# A helical minibinder against an Acidobacteriota protein tyrosine phosphatase

The target is a protein tyrosine phosphatase from Acidobacteriota, possibly one domain of a longer protein. The site spans the edge of a β-sheet, a short helix with its adjoining loops, and the C-terminal helix. All structures and binding outcomes here are computed predictions, not experimental measurements.

Target sequence: MRILIVCSGNICRSPMVAAYLQHRLSRSGMSHVIVASAGTLGIAGAPACDEAIRALAEINIDLTGHRSRALSAAELRTSELVIAMDGGHLETLAERYPQGRDARFLLRAFEPAPRPAADALDLDDPIGAPLSVFRKQREIIRGCVDHLVLYLKHETIPS

Starting binder: QRSRSLSESDLAQLEFFEEIIERVEEIADGSDEDDAEPLRDLAESLREAMAEFEERARERREEEEERRRR

Backbone model:
């Protein structure tokens, strides 16, 4: 099973999500689930932003090896699940790849109830923000991913 | 102009919400009590997300129509 995490740059949001999801899957004995991330802007070879690296390092997850990747049609075709960070990413996916067999969801669709007020479905772009914003996003990511892992533990998506 | 005011992308997303919720509930129904409770909590969370998504999608369409009328 292959899960693809998508944001714009593949520098801040999707690297944090993919790294935390990978961490949780490893600890849950689901090594058969492959996690990757990519960006809609086509930036390749860039490291994760410093604040994302620091936020994950605080919970003992090493993001220093991350290098950004461009989203590709071939990778979408091999993915069973695609997780986007905001509605704009979903619209971009629908425009560029309208007939995928993959299931496409917003990350925050998995956020534990009750939802915060406005913008509760989007994970906003944190670029240029202080570390405190990245820490808040990390905690949102943890809640969403923990629910996703619960779903995955009891679900097998046929290929 | 109810469902026609939503984009094809928005309607597809609502369909995915419904499919996932149904699947989570099926898993919960087939699970032990200890496993079923967290899965039902997940289904509740997904229902809240679906309702919020639909509300945002309708508000976005209304704002676009209001701007077009001016």
């Amino acid at each position: 099973m292959r899960i693809l995490i998508v944001c714009s740059g593949n520098i801040c949001r999707s690297p944090m999500v993919a790294a935390y999801l990978q961490h949780r899957l490893s600890r849950s004995g689901m090594s058969h689930v492959i996690v990757a991330s990519a960006g809609t802007l086509g930036i390749a070879g860039a490291p994760a932003c410093d604040e994302a690296i620091r936020a994950l390092a605080e919970i003992n997850i090493d993001l220093t090896g991350h290098r950004s990747r461009a989203l590709s049609a071939a990778e979408l075709r091999t993915s069973e699940l695609v997780i986007a960070m905001d509605g704009g990413h979903l619209e971009t996916l629908a425009e560029r790849y309208p007939q995928g067999r993959d299931a496409r969801f917003l990350l925050r669709a998995f956020e534990p109830a009750p939802r915060p007020a406005a913008d509760a479905l989007d994970l906003d772009d944190p670029i240029g923000a202080p570390l405190s914003v990245f820490r808040k996003q990390r905690e949102i990511i943890r809640g969403c991913v923990d629910h996703l892992v619960l779903y995955l533990k009891h679900e097998t998506i046929p290929s | 102009q109810r469902s026609r005011s939503l984009s094809e992308s928005d309607l597809a997303q609502l369909e995915f919400f419904e499919e996932i919720i149904e699947r989570v509930e099926e898993i919960a129904d087939g699970s032990d009590e200890d496993d079923a409770e967290p899965l039902r909590d997940l289904a509740e969370s997904l229902r809240e997300a679906m309702a919020e998504f639909e509300e945002r999608a309708r508000e976005r369409r209304e704002e676009e129509e209001e701007r077009r009328r001016r």

The binder has 70 residues, and every residue named with a higher number belongs to the target. Its helix 1 runs past R104, F105, Y151 and E155, while helix 2 meets H147, L150, F110 and the loop around A113 and R115. Each trial mutates the incumbent, the best design so far, and is compared with it.

## The helix faces along F105 and Y151

In trial 1, Q13F/I27L is predicted to be strongly unfavorable for binding. In the starting binder, Q13 rests against target L90 and hydrogen-bonds to the R104 backbone, while I27 touches H154. The mutant cannot be placed reliably on the target. Phenylalanine cannot make the glutamine's hydrogen bond, a plausible cause, though the two mutations are not separated.

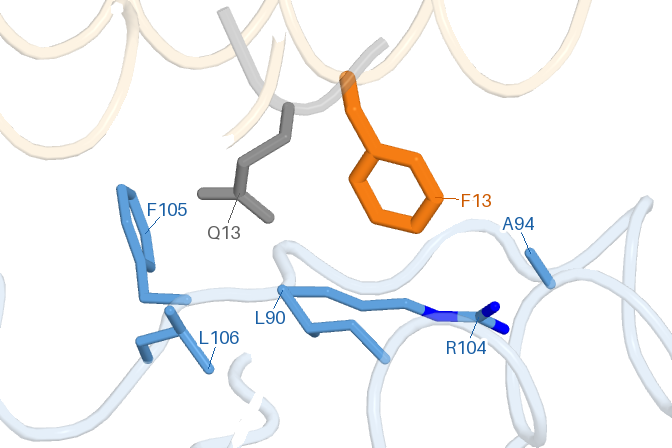
Q13F near target L90, R104 and F105, with the old side chain gray, the new one orange and target residues blue. These views use one predicted model apiece and draw its polar contacts as dashes; a bond that most other predictions lack is treated as absent in the text.

Trial 2 makes R23N/L42V, and predicted binding is greatly diminished. R23 forms a salt bridge with target E155, which the short, neutral asparagine only grazes. L42 lies against H147 and Y151, whereas valine meets F110 and H147 and leaves Y151. Either shortening could contribute.

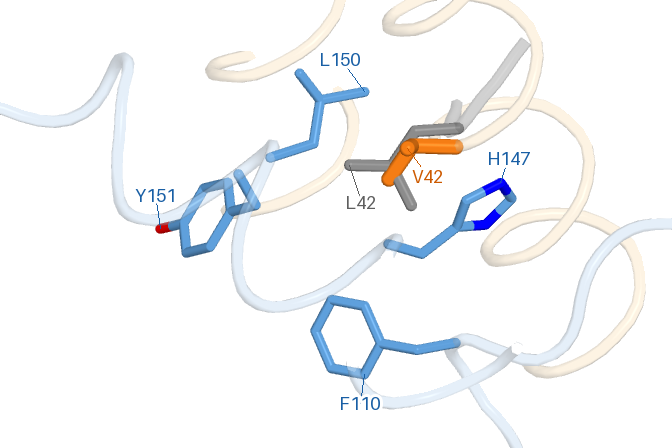
L42V among target F110, H147, L150 and Y151.

For I20L, trial 3, the modelled consequence is a gain in complex formation. Isoleucine contacts target F105 and Y151; leucine keeps both and also reaches F110. Moving the branch away from the backbone probably fits this aromatic cluster better, and leucine generally suits helices well. Nearby, binder F16 shifts from F105 toward D102, and F17 leaves A109. The I20L design becomes the incumbent.

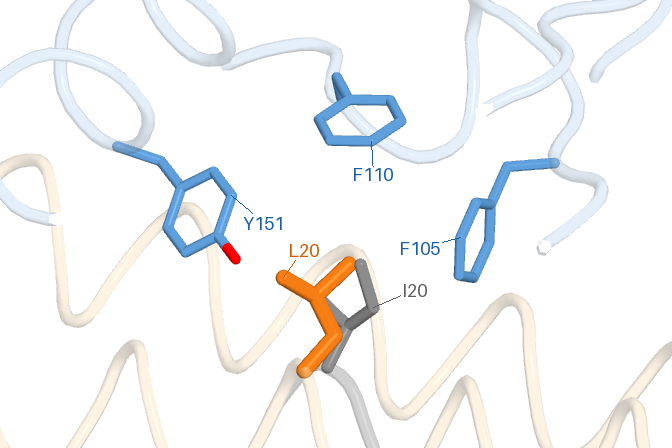
I20L beside target F105, F110 and Y151.

Trial 4, L20D/E48H, is expected to be very unfavorable for binding, and no dependable complex emerges. It puts a carboxylate where L20 sits among the target's aromatic rings and removes the salt bridge between E48 and target R115. Burying a charge is the likelier problem, but the pair leaves this unproven.

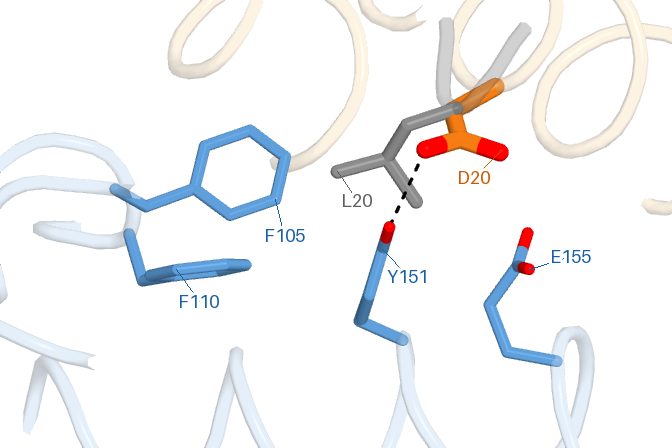
L20D with target F105, F110, Y151 and E155.

## The N-terminal loop and the polar rim

Trial 5 introduces L6Q, and modelled binding falls sharply. L6, in the binder's N-terminal loop, has no consistent target contact, while glutamine touches E91. Far away, binder D35 and P38 leave L150, and D41 loses its hydrogen bond to the A113 backbone. The binder may sit differently overall, but the local contact does not explain the loss.

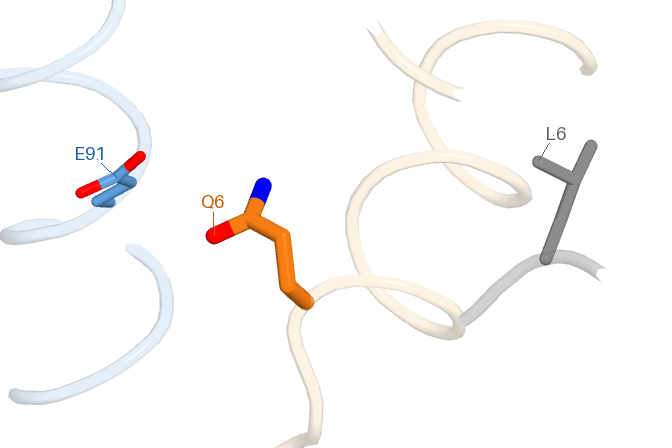
L6Q near target E91, with the old binder superposed on the new pose.

With R23Q in trial 6, the prediction is a large loss in complex formation. Glutamine hydrogen-bonds to target Y151 but gives up the salt bridge to E155, and on helix 2, D41 loses A113 and H147. A neutral amide seems a poor substitute for arginine's charge and reach.

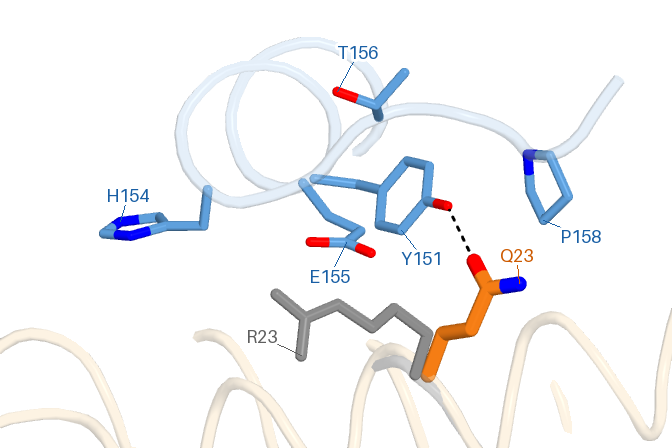
R23Q beside target Y151, H154 and E155.

In trial 7, P38S/D41Y is predicted to be highly unfavorable. Serine keeps P38's contact with target L150 but not its backbone hydrogen bond to H147. Tyrosine keeps D41's contacts with H147 and the A113 backbone, yet cannot form its salt bridge to R115. Both lost polar interactions may matter.

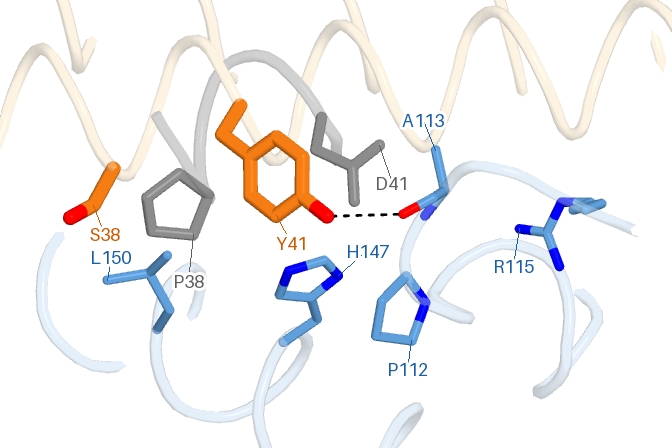
P38S and D41Y facing target A113, R115, H147 and L150.

Trial 8 makes L42T, and expected binding is much diminished. In the incumbent, L42 lies against target F110 and H147. Threonine adds a hydrogen bond to H147 but no longer reaches F110, and neighboring D41 loses its bond to A113. The new polar contact apparently cannot repay the lost hydrophobic packing.

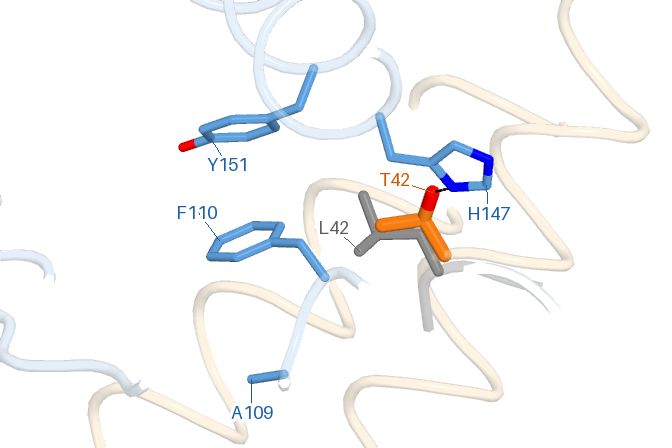
L42T with target A109, F110, H147 and Y151.

For S9Y/Q13E, trial 9, the computed result is a loss in complex formation. S9 only brushes target P98, and tyrosine settles against A94 instead. Glutamate loses Q13's hydrogen bond to the R104 backbone and hardly engages the strand. A carboxylate cannot donate a hydrogen bond as an amide does, which may explain this, although S9Y could also contribute.

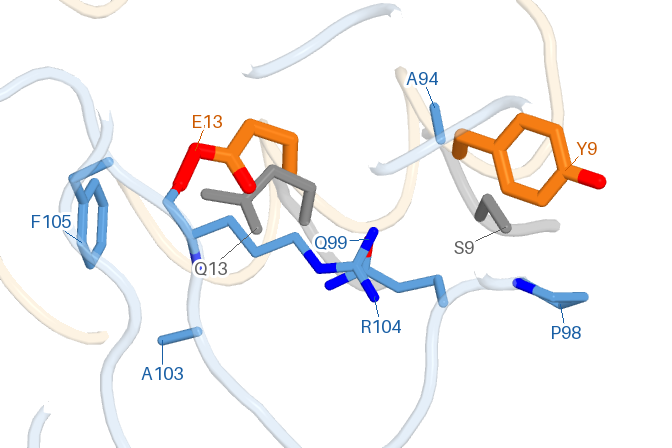
S9Y and Q13E near target A94, P98, A103 and R104.

Trial 10 tests R23N alone, which is predicted to be unfavorable for binding. The E155 salt bridge disappears, and asparagine makes only glancing contact with target Y151. Binder Q13 and D41 also lose their hydrogen bonds to the target backbone. Both amides thus fall short of arginine, though the contacts do not show why glutamine costs more.

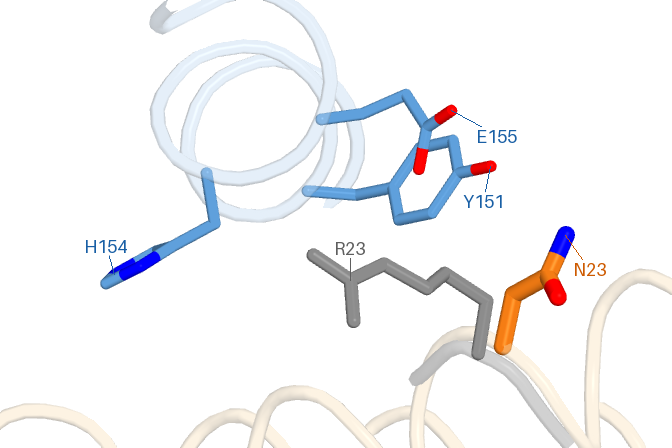
R23N beside target Y151, H154 and E155.

## Helix 2 and the loops flanking F105

Trial 11 makes P38L/A49M, and predicted binding is severely diminished, with no trustworthy placement. P38 sits by target H147 and L150 near the start of helix 2, where proline is often well suited. A49 lies close against A109. Methionine may crowd that spot, or replacing the proline may disturb the helix.

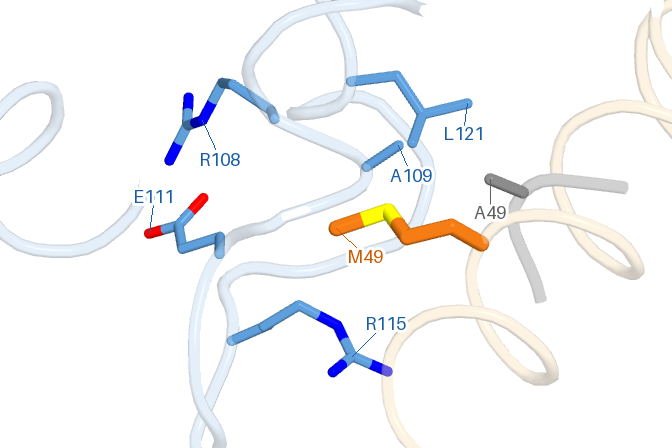
A49M near target R108, A109, R115 and L121.

For F16I in trial 12, the prediction is essentially no difference in complex formation. Phenylalanine on helix 1 lies along target R101, D102 and A103, while isoleucine touches A103 and F105. A ring seems unnecessary when another hydrophobic side chain can find nearby surface. The incumbent keeps F16.

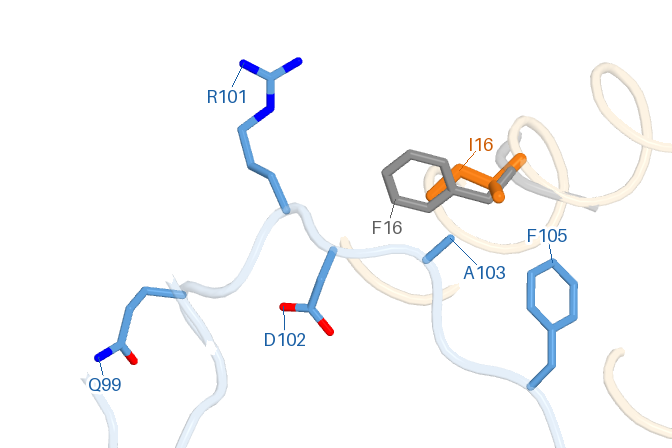
F16I with target R101, D102, A103 and F105.

In trial 13, L42A is expected to be strongly unfavorable, and the binder finds no reliable position. Alanine removes most of the side chain that meets target F110 and H147. Together with the threonine result and the paired valine mutation, this suggests that the position needs leucine's hydrophobic bulk.

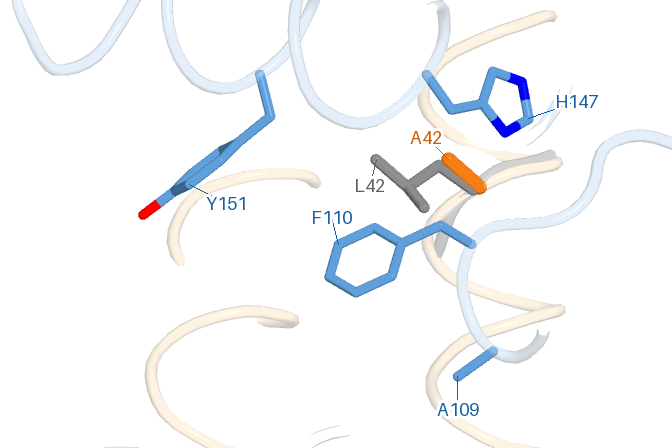
L42A near target F110, H147 and Y151, with the variant superposed on the earlier design's pose.

Trial 14 introduces L46Y, and modelled binding drops steeply. L46, one helical turn beyond L42, nestles against target A109 and F110. The tyrosine mutant yields no credible complex, probably because a rigid ring with a hydroxyl is too large and polar for this space.

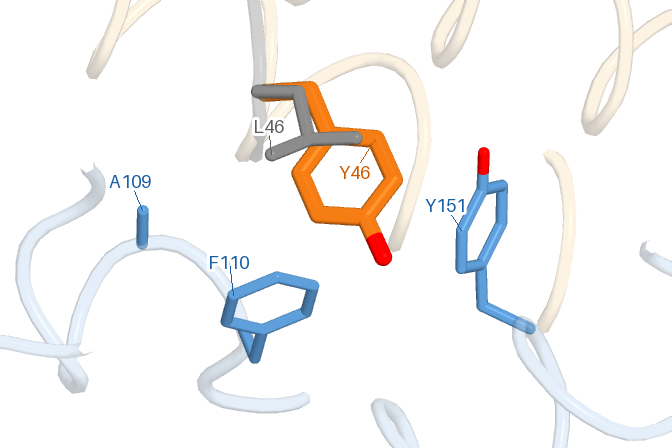
L46Y beside target A109, F110 and Y151.

With R56S, trial 15, computed complex formation is about unchanged. Although R56 forms a salt bridge with target D122 in the starting design, it only skims D119 in the incumbent. Serine makes no lasting contact, so there seems little to lose at this end of helix 2. R56 is retained.

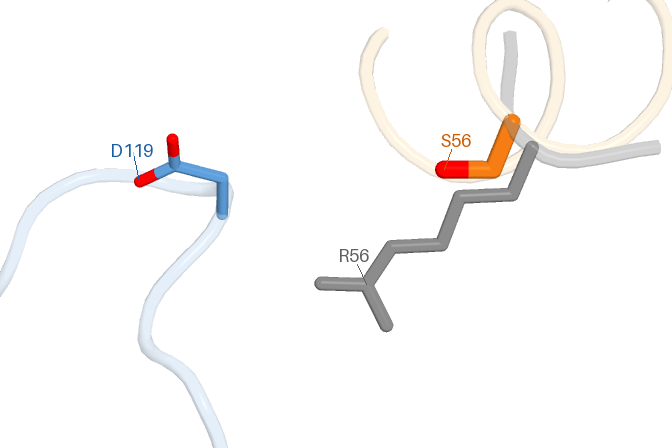
R56S near target D119.

In trial 16, L39I/A49F is predicted to be very unfavorable, leaving the binder's placement uncertain. L39 contacts target L150, and isoleucine changes the shape of that packing. Phenylalanine adds a large ring where A49 meets A109. This echoes A49M and hints at limited room, but neither enlargement is tested alone.

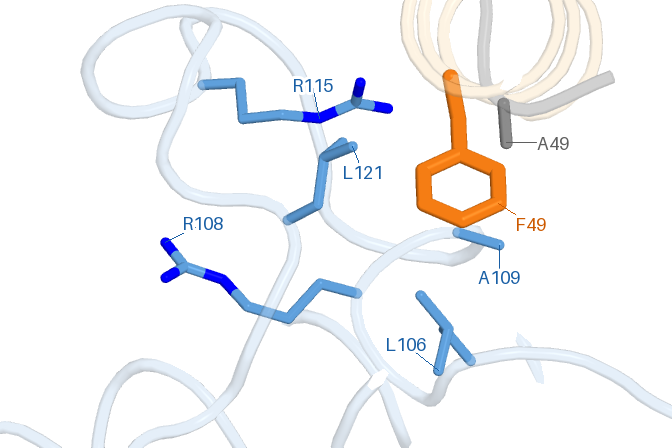
A49F among target L106, R108, A109 and R115.

Trial 17 makes S45I, and expected binding is greatly reduced. S45 hydrogen-bonds to the backbone of target E111 and to R115. Isoleucine has no hydroxyl and brings a branched side chain up against that loop. No convincing complex forms, consistent with a need for something small and polar.

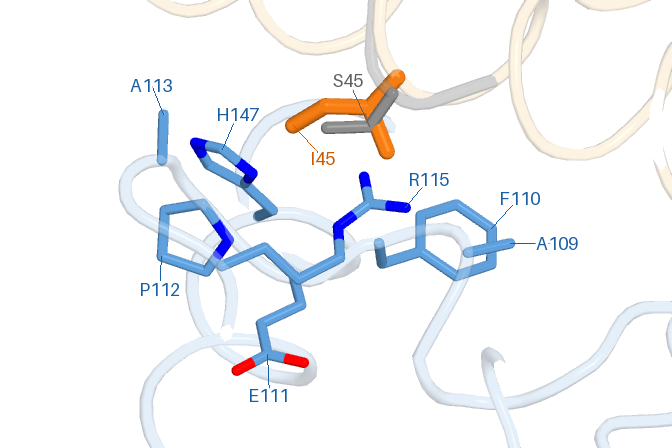
S45I facing target A109, E111, A113 and R115.

For D41S, trial 18, the predicted consequence is a loss in complex formation. Aspartate pairs with target R115, hydrogen-bonds to the A113 backbone and touches H147; serine keeps only a faint contact with H147. Binder S45 picks up a bond to A113, apparently without compensating. As with D41Y, the missing negative charge is a plausible cause.

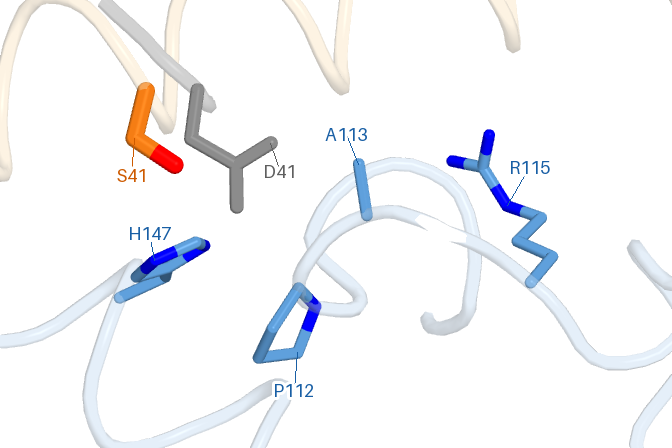
D41S with target P112, A113, R115 and H147.

## Helix 1 from F105 to H154

In trial 19, F17M/I27Q is predicted to be favorable for binding. Methionine keeps F17's contact with target F105. Glutamine still lies against Y151 and H154, as I27 does, and adds hydrogen bonds to their backbone. Elsewhere, binder S9, Q13 and I21 gain packing against P98, A103 and F105 respectively, while L20 leaves F110, S45 loses its E111 bond and E48 loses its R115 salt bridge. An amide plausibly suits the exposed backbone at the end of the target helix, but neither mutation can be credited alone. Both are carried forward.

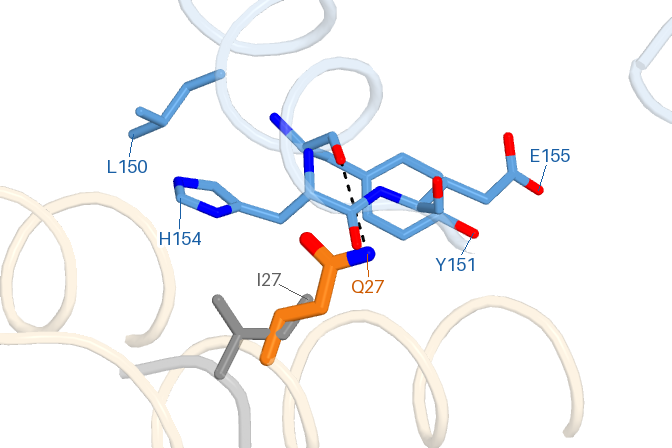
I27Q beside target L150, Y151, H154 and E155.

## The interface as a whole

The best design is F17M/I20L/I27Q. It is predicted to bind far better than the starting binder, and its interface is modelled with confidence.

Final binder: QRSRSLSESDLAQLEFMEELIERVEEQADGSDEDDAEPLRDLAESLREAMAEFEERARERREEEEERRRR

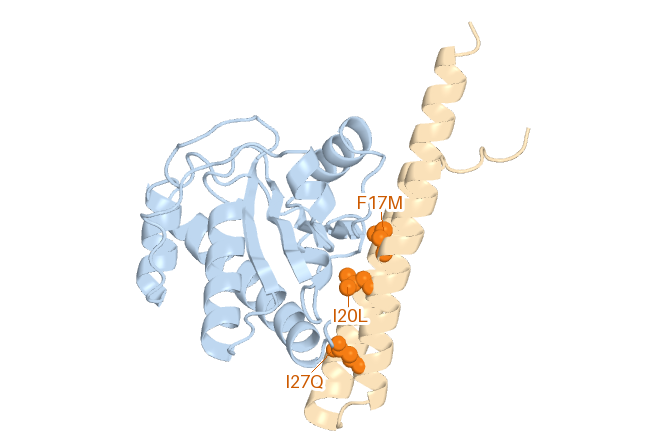
The final complex, with the target pale blue, the binder pale orange and the side chains that differ from the start as orange spheres.

The predictions favor a binder that covers the target's aromatic cluster of F105, F110 and Y151 with closely fitted aliphatic side chains. Leucine is preferred at binder positions 20, 42 and 46. Smaller or polar residues at 42 and tyrosine at 46 are best avoided, as is, probably, a charge at 20. On evidence from paired mutations only, position 49 should stay small, and P38 and L39 are safest left against L150.

Around this core, the predictions favor specific polar partners: aspartate at 41 for target R115 and the A113 backbone, serine at 45 beside the same loop, and arginine at 23. That arginine pairs with E155 in earlier designs but hydrogen-bonds to Y151 in the final one, so its value may extend beyond the salt bridge. Glutamines at 13 and 27 bond to target backbone at either end of helix 1, and methionine at 17 meets F105, though none is tested in isolation.

Positions 16 and 56 each tolerate the substitution tried, whereas L6 is best kept despite having no steady target contact. A new hydrogen bond at the expense of hydrophobic packing or a charged partner is predicted to be a poor trade on this surface.